Scientist: What kind of surface does this antibody Fv cover on its target, a DUF7683 domain-containing protein from Nocardiopsaceae?

The target: MSLRREVCGYDRETEWQVWSTPIDEESARSLARLLDTGDDEDLVFVYSLEGRALEEAARLAGFRPRPDREYTLEAFAPGT

The starting Fv: VH: QITLKESGPTLVKPTQTLTLTCTFSGFIFNTGAIRLSWIRQPPGKALEWLASIAADDFKSYNPSLKSRLTVTKDTSKNQVVLTMTNMDPVDTATYYCARRNMHYFEYWGQGTLVTVSS VL: DIQMTQSPSSLSTSVGDRVTITCRASQDIIRRLAWYQQKPGKAPKLLIYDIAMLWSGVASRFSGSGSGTDFTFTISSLQPEDVATYFCQQGVPRPKTFGQGTKLEIK

A model of the two together, with the target as the first chain:
């Protein structure tokens, strides 16, 4: 029932995933208010984090954004 | 409704420079979530990614073709432009403009066939 | 570059049959695998992303599975409108790369 949520970081040049950190449901829902989620009520799509949304994700998940990375909010099925 | 449309010459001679324009609508190109991309497909062959450009003007190129490619954008016209130098008959292909997220090409133009021949 | 290899290169079968196409990546692509449909004279359409997730508006007869480097695309009951070429694509490192395609025809 509950999804596992992460902020994922990608190397901008190679586009490999180079980092991730878990983020709790409450924080993900708070971030959703800064995102264009449309009708994705369960927040299961991949969302790019930039500007205000990235600043808020960094505060909520406790990391310092790096300028050579791109960041996303992502959801995963339980037990994955 | 998101649309992308390729325009430019359909016949190019060997050694000439190809310039293609992609005109898009239905979205604002202002977020890093969007990579406007060029992909080509020789007749009967696999798709090959050529270049992408992000809203902050970050550009990426297929390393095998990088010396021949330039991608630029004109945000005021909703356009992305591909330039490919020193065309050869092996470059004959359908050229597509596509919108990509971090991983996948979600929306495609109809493509334009470019034939390179004397 | 990550090479994507599809099998078979072409397939001819009957309406109502189950169709299976495979795709192999030259290294682990960390679940970032998509399938596209391309009808003759048309641009590709995204069908499936992240191995098994249906894109918006895609019919439920299409499905995907796999892990690591080995992936499978299935049409549970082939329909006449499914005549097309199907491509896999890896969505992890640059350059994003595509399989060579599988041409699907009806007998």
């Amino acid at each position: 029932m509950s999804l596992r949520r992460e902020v994922c970081g990608y190397d901008r040049e190679t586009e490999w995933q180079v980092w991730s950190t878990p983020i709790d449901e409450e924080s993900a829902r708070s971030l959703a208010r800064l995102l264009d989620t449309g009708d994705d009520e369960d927040l299961v799509f991949v969302y790019s984090l930039e500007g205000r949304a990235l600043e808020e994700a960094a505060r909520l998940a406790g990391f310092r954004p790096r300028p050579d990375r791109e960041y996303t909010l992502e959801a995963f099925a339980p037990g994955t | 409704q998101i649309t992308l449309k390729e325009s430019g010459p359909t016949l190019v001679k060997p050694t000439q420079t190809l310039t293609l324009t992609c005109t898009f609508s239905g979205f604002i190109f202002n977020t890093g979530a969007i990579r406007l991309s060029w992909i080509r497909q020789p007749p009967g062959k696999a798709l090959e990614w050529l270049a992408s450009i992000a809203a902050d003007d970050f550009k990426s190129y297929n390393p095998s073709l990088k010396s021949r490619l330039t991608v630029t954008k004109d945000t005021s016209k909703n356009q992305v432009v591909l330039t490919m130098t020193n065309m050869d008959p092996v470059d004959t292909a359908t050229y597509y403009c596509a919108r990509r997220n971090m991983h996948y090409f979600e929306y495609w133009g109809q493509g334009t066939l470019v034939t390179v021949s004397s | 570059d990550i090479q994507m290899t599809q099998s078979p290169s072409s397939l001819s079968t009957s309406v109502g049959d189950r169709v299976t196409i495979t795709c192999r990546a030259s290294q682990d692509i960390i679940r970032r695998l998509a399938w596209y449909q391309q009808k003759p004279g048309k641009a590709p359409k995204l069908l499936i992303y992240d191995i098994a997730m249906l894109w918006s508006g895609v019919a439920s007869r299409f499905s995907g599975s796999g892990s690591g480097t080995d992936f499978t695309f299935t049409i549970s009951s082939l329909q006449p409108e499914d005549v097309a070429t199907y491509f896999c694509q890896q969505g992890v490192p640059r350059p994003k790369t595509f399989g060579q395609g599988t041409k699907l025809e009806i007998k």

Colleague: A patch of strands and loops where glutamates surround aromatic side chains. All the structures and outcomes here are computed predictions, not laboratory measurements. Numbering is sequential along each chain. Binder residues are marked heavy or light, and all others belong to the target.

Scientist: What does light Arg32→Ile in CDR-L1 do?

Colleague: Predicted affinity is lower. The arginine hydrogen-bonds to target Tyr10 and forms a salt bridge with Glu74. Isoleucine can do neither and only grazes them.

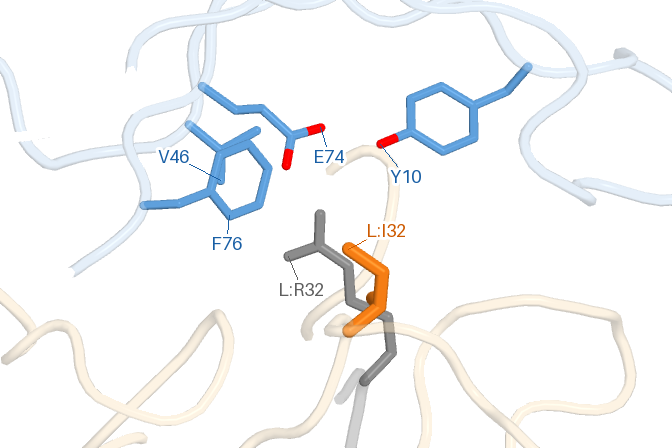
Light Arg32→Ile near target Tyr10, Glu74 and Phe76, with the old side chain gray, the new one orange and target residues blue. In every panel, a dashed line is a polar contact in that particular model; the text goes by what most predictions agree on, which may be fewer bonds.

Scientist: And light Gln27→Tyr?

Colleague: Predicted affinity is essentially unchanged. Either side chain rests against target Trp16, and the ring brings no evident advantage.

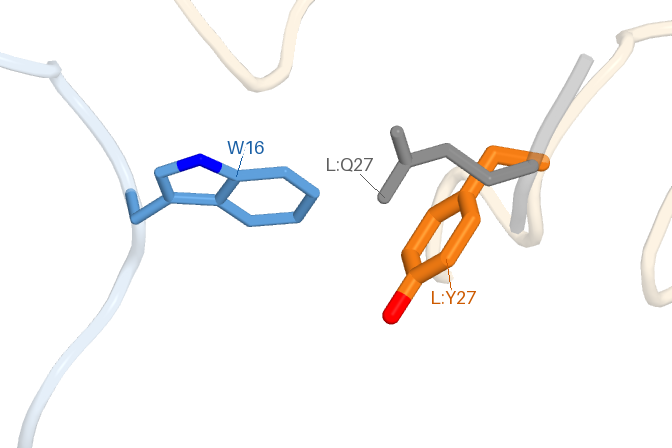
Light Gln27→Tyr beside target Trp16.

Scientist: What about heavy Phe58→Gln in CDR-H2?

Colleague: That variant is a poorer predicted binder. Phenylalanine lies against target Arg12 and Glu13, whereas glutamine makes no lasting contact. Heavy Asp56 also loses its salt bridge to Arg12, so the ring may help position that arginine.

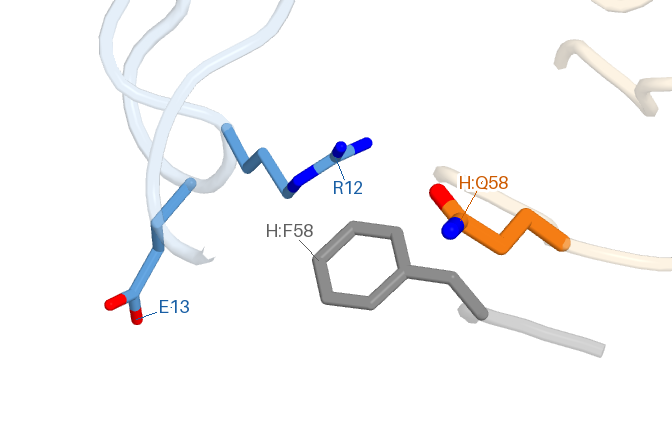
Heavy Phe58→Gln with target Arg12 and Glu13.

Scientist: How does light Arg31→Tyr fare?

Colleague: The predicted effect is neutral. Packing against target Phe76 dwindles and light Ile30 leaves Trp16, which suggests these contacts matter little.

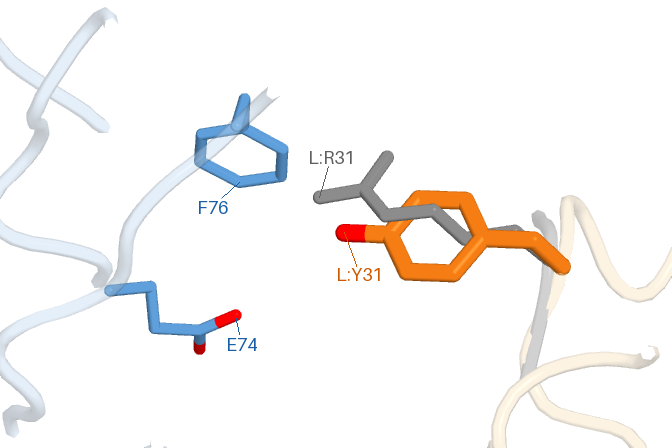
Light Arg31→Tyr near target Glu74 and Phe76.

Scientist: And heavy Gly32→Leu in CDR-H1?

Colleague: It is expected to enhance affinity. The backbone hydrogen bond to target Glu50 remains, and leucine adds packing against that residue, probably covering surface that glycine leaves bare. This variant replaces the start as the current lead.

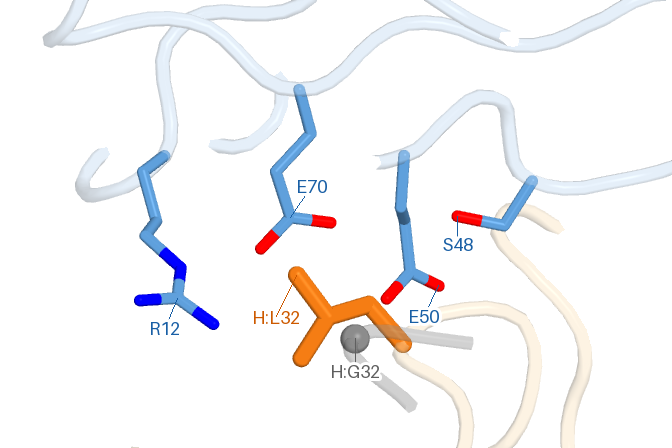
Heavy Gly32→Leu among target Arg12, Ser48, Glu50 and Glu70.

Scientist: What about heavy Leu32→Arg + heavy Ala54→Trp + light Tyr49→Ile + light Val92→Arg?

Colleague: The predicted effect is negative. Heavy Arg32 brings a positive charge close to target Arg12, and light Ile49 loses the tyrosine's hydrogen bond to the Val44 backbone. Heavy Trp54 only skims the surface, while light Arg92 still meets Trp16. Charge repulsion may contribute, but no substitution can be blamed alone.

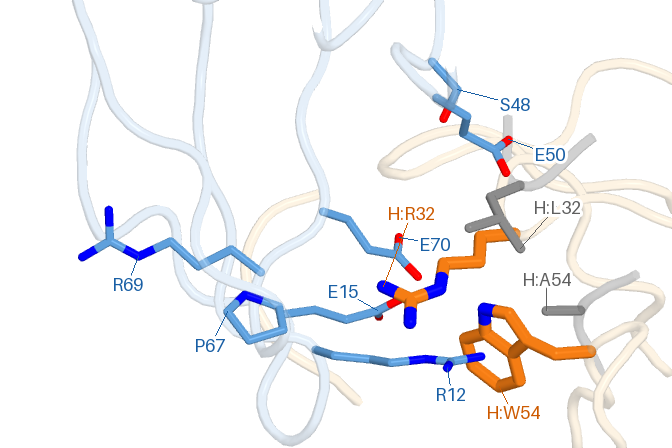
Heavy Leu32→Arg + heavy Ala54→Trp near target Arg12, Glu15, Glu50 and Glu70.

Scientist: And light Asp28→Lys?

Colleague: Predicted affinity is far lower. Aspartate only brushes target Trp16 and lysine finds no stable partner, yet the pose shifts, costing contacts with Ser48, Tyr10 and Trp16. The local contacts don't explain so large an effect.

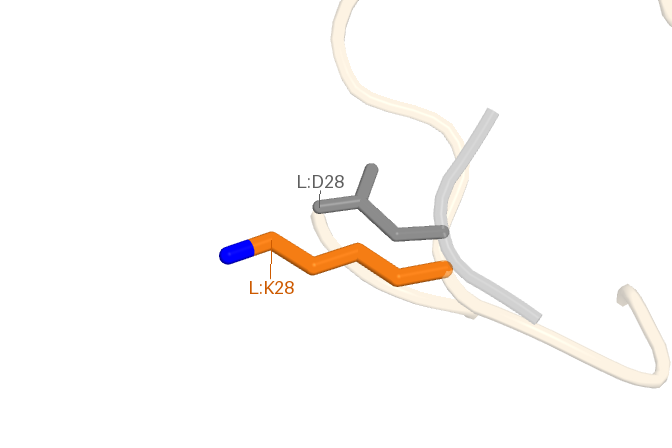
Light Asp28→Lys, with the old binder laid onto the new pose.

Scientist: What comes of heavy Ala33→Val + heavy Asp56→Glu + light Val92→Lys + light Pro93→Gln?

Colleague: It is a far poorer predicted binder. The original residues touch target Ser48, pair with Arg12 and lie against Trp16. The variant cannot be placed reliably on the target, so its contacts and the cause are unclear.

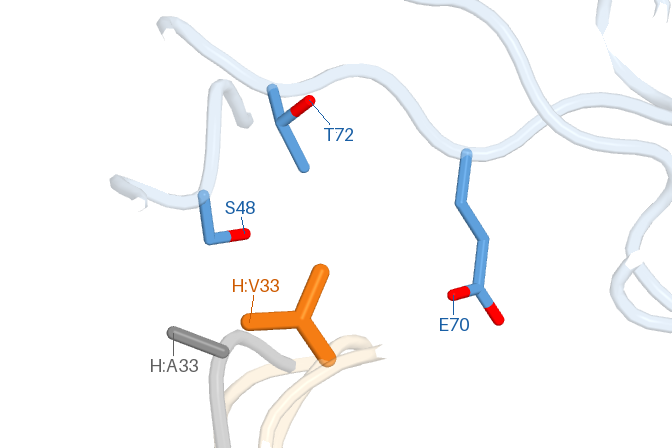
Heavy Ala33→Val near target Ser48, Glu70 and Thr72.

Scientist: In CDR-H3, what does heavy Met102→Leu do?

Colleague: It is expected to reduce affinity. Methionine spans target Tyr10 and Glu70, while leucine reaches only Tyr10, perhaps because it is shorter and branched.

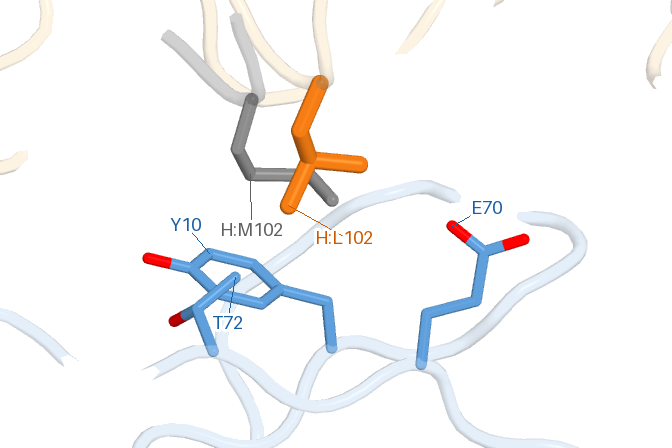
Heavy Met102→Leu with target Tyr10, Glu70 and Thr72.

Scientist: And next door, heavy His103→Arg?

Colleague: The predicted effect is strongly negative. Histidine sits against target Tyr10 and hydrogen-bonds to it and to Glu74. Arginine keeps the Tyr10 interactions and forms a salt bridge with Glu74, so the contacts don't account for the drop.

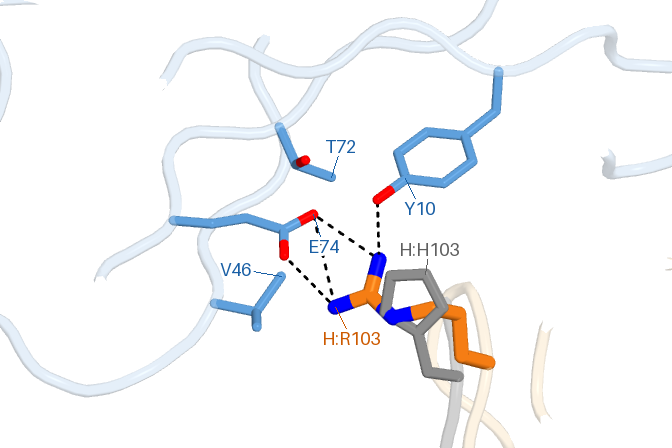
Heavy His103→Arg near target Tyr10 and Glu74.

Scientist: What about heavy His103→Tyr?

Colleague: Predicted affinity is lower. Tyrosine preserves the hydrogen bonds and adds packing against target Val46 and Glu74. Histidine's compact ring may simply fit better, since more contact does not help here.

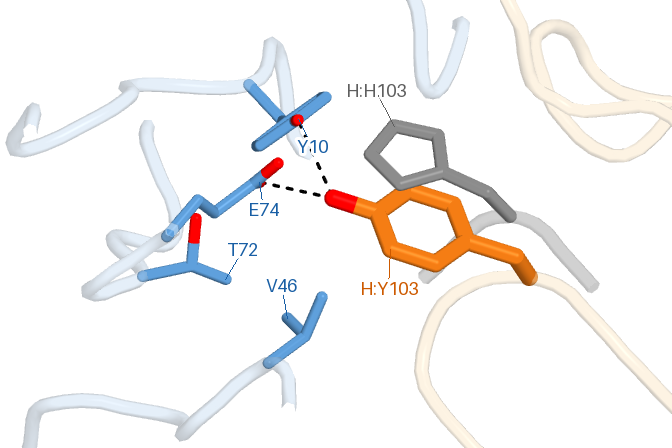
Heavy His103→Tyr with target Tyr10, Val46 and Glu74.

Scientist: How does light Arg94→Leu in CDR-L3 fare?

Colleague: It is a better predicted binder and becomes the current lead. Leucine gives up a hydrogen bond to the target Glu13 backbone but keeps the backbone pairing with Thr14 and the packing against Glu15. Heavy Arg35 and heavy Met102 now engage Glu15 too, so the smaller side chain may let its neighbors settle around that glutamate.

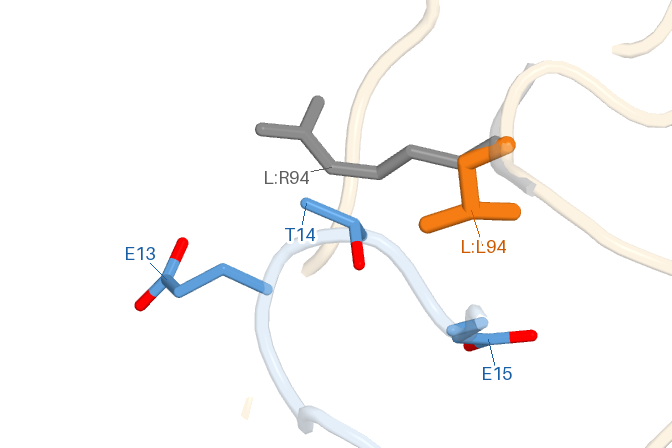
Light Arg94→Leu beside target Glu13, Thr14 and Glu15.

Scientist: And heavy His103→Ala?

Colleague: It is expected to reduce affinity sharply. Alanine loses the hydrogen bond and packing with target Tyr10, probably leaving a gap, and heavy Met102 loses Glu70. A new salt bridge from light Arg31 to Glu6 does not compensate.

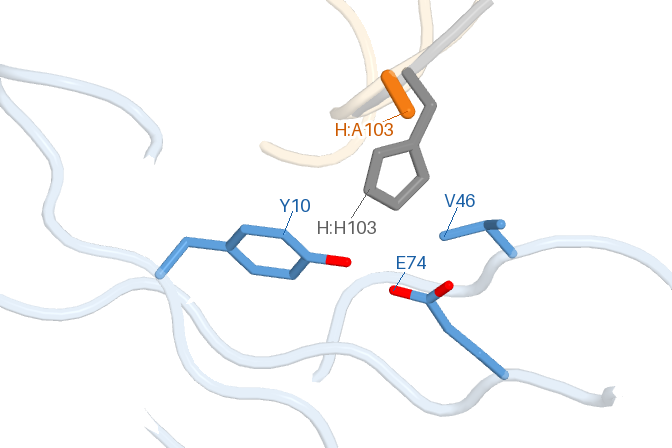
Heavy His103→Ala near target Tyr10, Val46 and Glu74.

Scientist: What does heavy Ala33→His do?

Colleague: Predicted affinity stays about level, so alanine remains. Histidine adds hydrogen bonds to the existing contact with target Ser48, but heavy Thr31 loses Glu50 and heavy Met102 loses Glu15. The gains and losses may cancel.

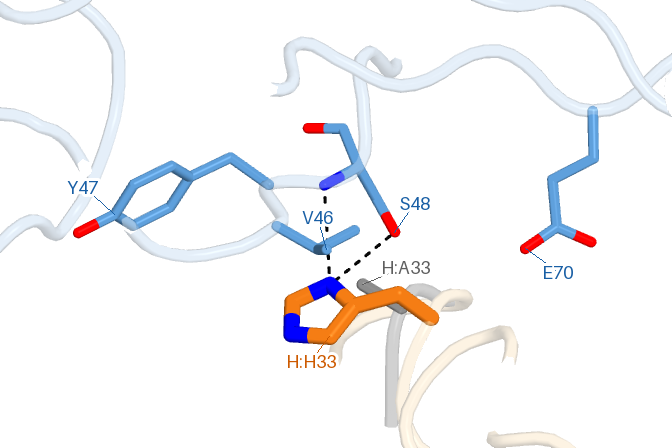
Heavy Ala33→His among target Val46, Tyr47, Ser48 and Glu70.

Scientist: And heavy Arg35→Lys + light Ile30→Gly + light Tyr49→Trp + light Val92→Ala?

Colleague: Predicted affinity is higher, and all four enter the current lead. In the framework, light Trp49 lies against target Phe45, where tyrosine only grazed Val44. Heavy Lys35 keeps the salt bridge to Glu70 but not to Glu15. Light Ala92 still meets Trp16, and light Gly30 gives up only a marginal touch there. Elsewhere, heavy Ala33 and heavy Asn101 gain hydrogen bonds to Glu70 and Val46, respectively. The aromatic packing plausibly helps, but the credit belongs to the set.

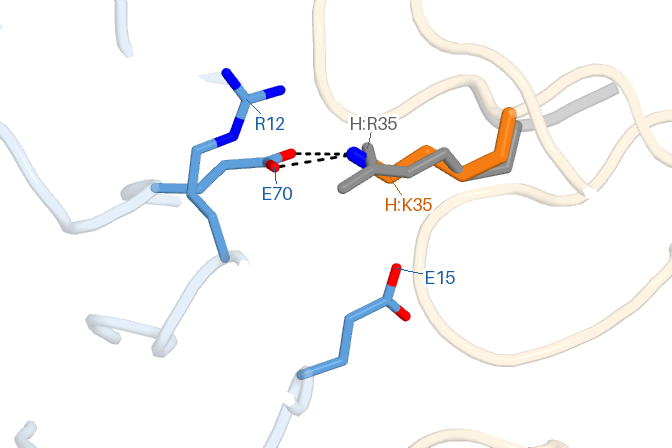
Heavy Arg35→Lys with target Arg12, Glu15 and Glu70.

Scientist: What about heavy Phe58→Trp?

Colleague: It is a comparable predicted binder, and phenylalanine stays. Tryptophan still covers target Arg12 and trades the Glu13 packing for a hydrogen bond to the Arg12 backbone. Given the glutamine result, an aromatic face seems to be what matters.

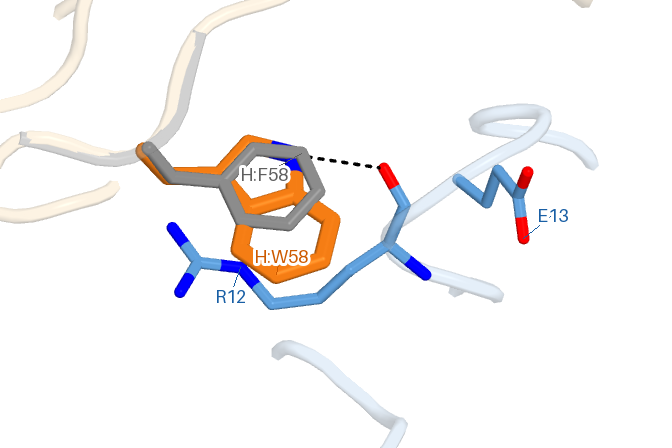
Heavy Phe58→Trp beside target Arg12 and Glu13.

Scientist: And heavy Lys35→Tyr + heavy Phe58→Lys + light Arg32→Trp + light Leu94→Tyr?

Colleague: Predicted affinity is far lower, and no dependable binding geometry emerges. The set removes the charges paired with target Glu70 and Glu74, puts a positive residue where a ring met Arg12, and adds bulk by Thr14 and Glu15. Any of these could contribute.

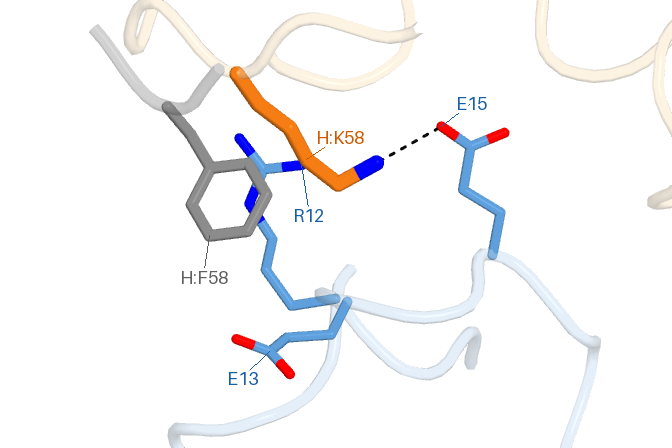
Heavy Phe58→Lys near target Arg12, Glu13 and Glu15.

Scientist: Which design is best overall?

Colleague: The one carrying heavy Gly32→Leu + heavy Arg35→Lys + light Ile30→Gly + light Tyr49→Trp + light Val92→Ala + light Arg94→Leu. It is a far better predicted binder than the start, with a confidently modelled interface.

Its sequence: VH: QITLKESGPTLVKPTQTLTLTCTFSGFIFNTLAIKLSWIRQPPGKALEWLASIAADDFKSYNPSLKSRLTVTKDTSKNQVVLTMTNMDPVDTATYYCARRNMHYFEYWGQGTLVTVSS VL: DIQMTQSPSSLSTSVGDRVTITCRASQDIGRRLAWYQQKPGKAPKLLIWDIAMLWSGVASRFSGSGSGTDFTFTISSLQPEDVATYFCQQGAPLPKTFGQGTKLEIK

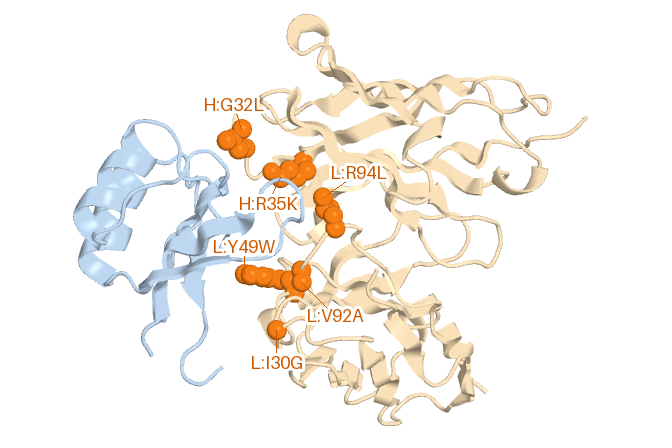
The final complex, with the target pale blue, the binder pale orange and side chains that differ from the start as orange spheres.

Scientist: So what does this target want from a binder?

Colleague: The predictions favor histidine at heavy 103 against target Tyr10, flexible methionine at heavy 102 beside it, and arginine at light 32 linking Tyr10 and Glu74. They also favor an aromatic ring at heavy 58 over Arg12, and leucines at heavy 32 and light 94 against Glu50 and Glu15.

The best model pairs heavy Asp56 with Arg12, heavy Lys35 with Glu70, and heavy Arg100 and light Lys96 with Glu15. Light Trp49 covers Phe45, while compact light Ala92 and light Pro93 meet Trp16, though no variant isolates any of these roles.

The predictions argue against replacing heavy His103, removing the ring at heavy 58 or the charge at light 32, and putting lysine at light 28. Even on this acidic surface, added positive charge is no guarantee of higher predicted affinity.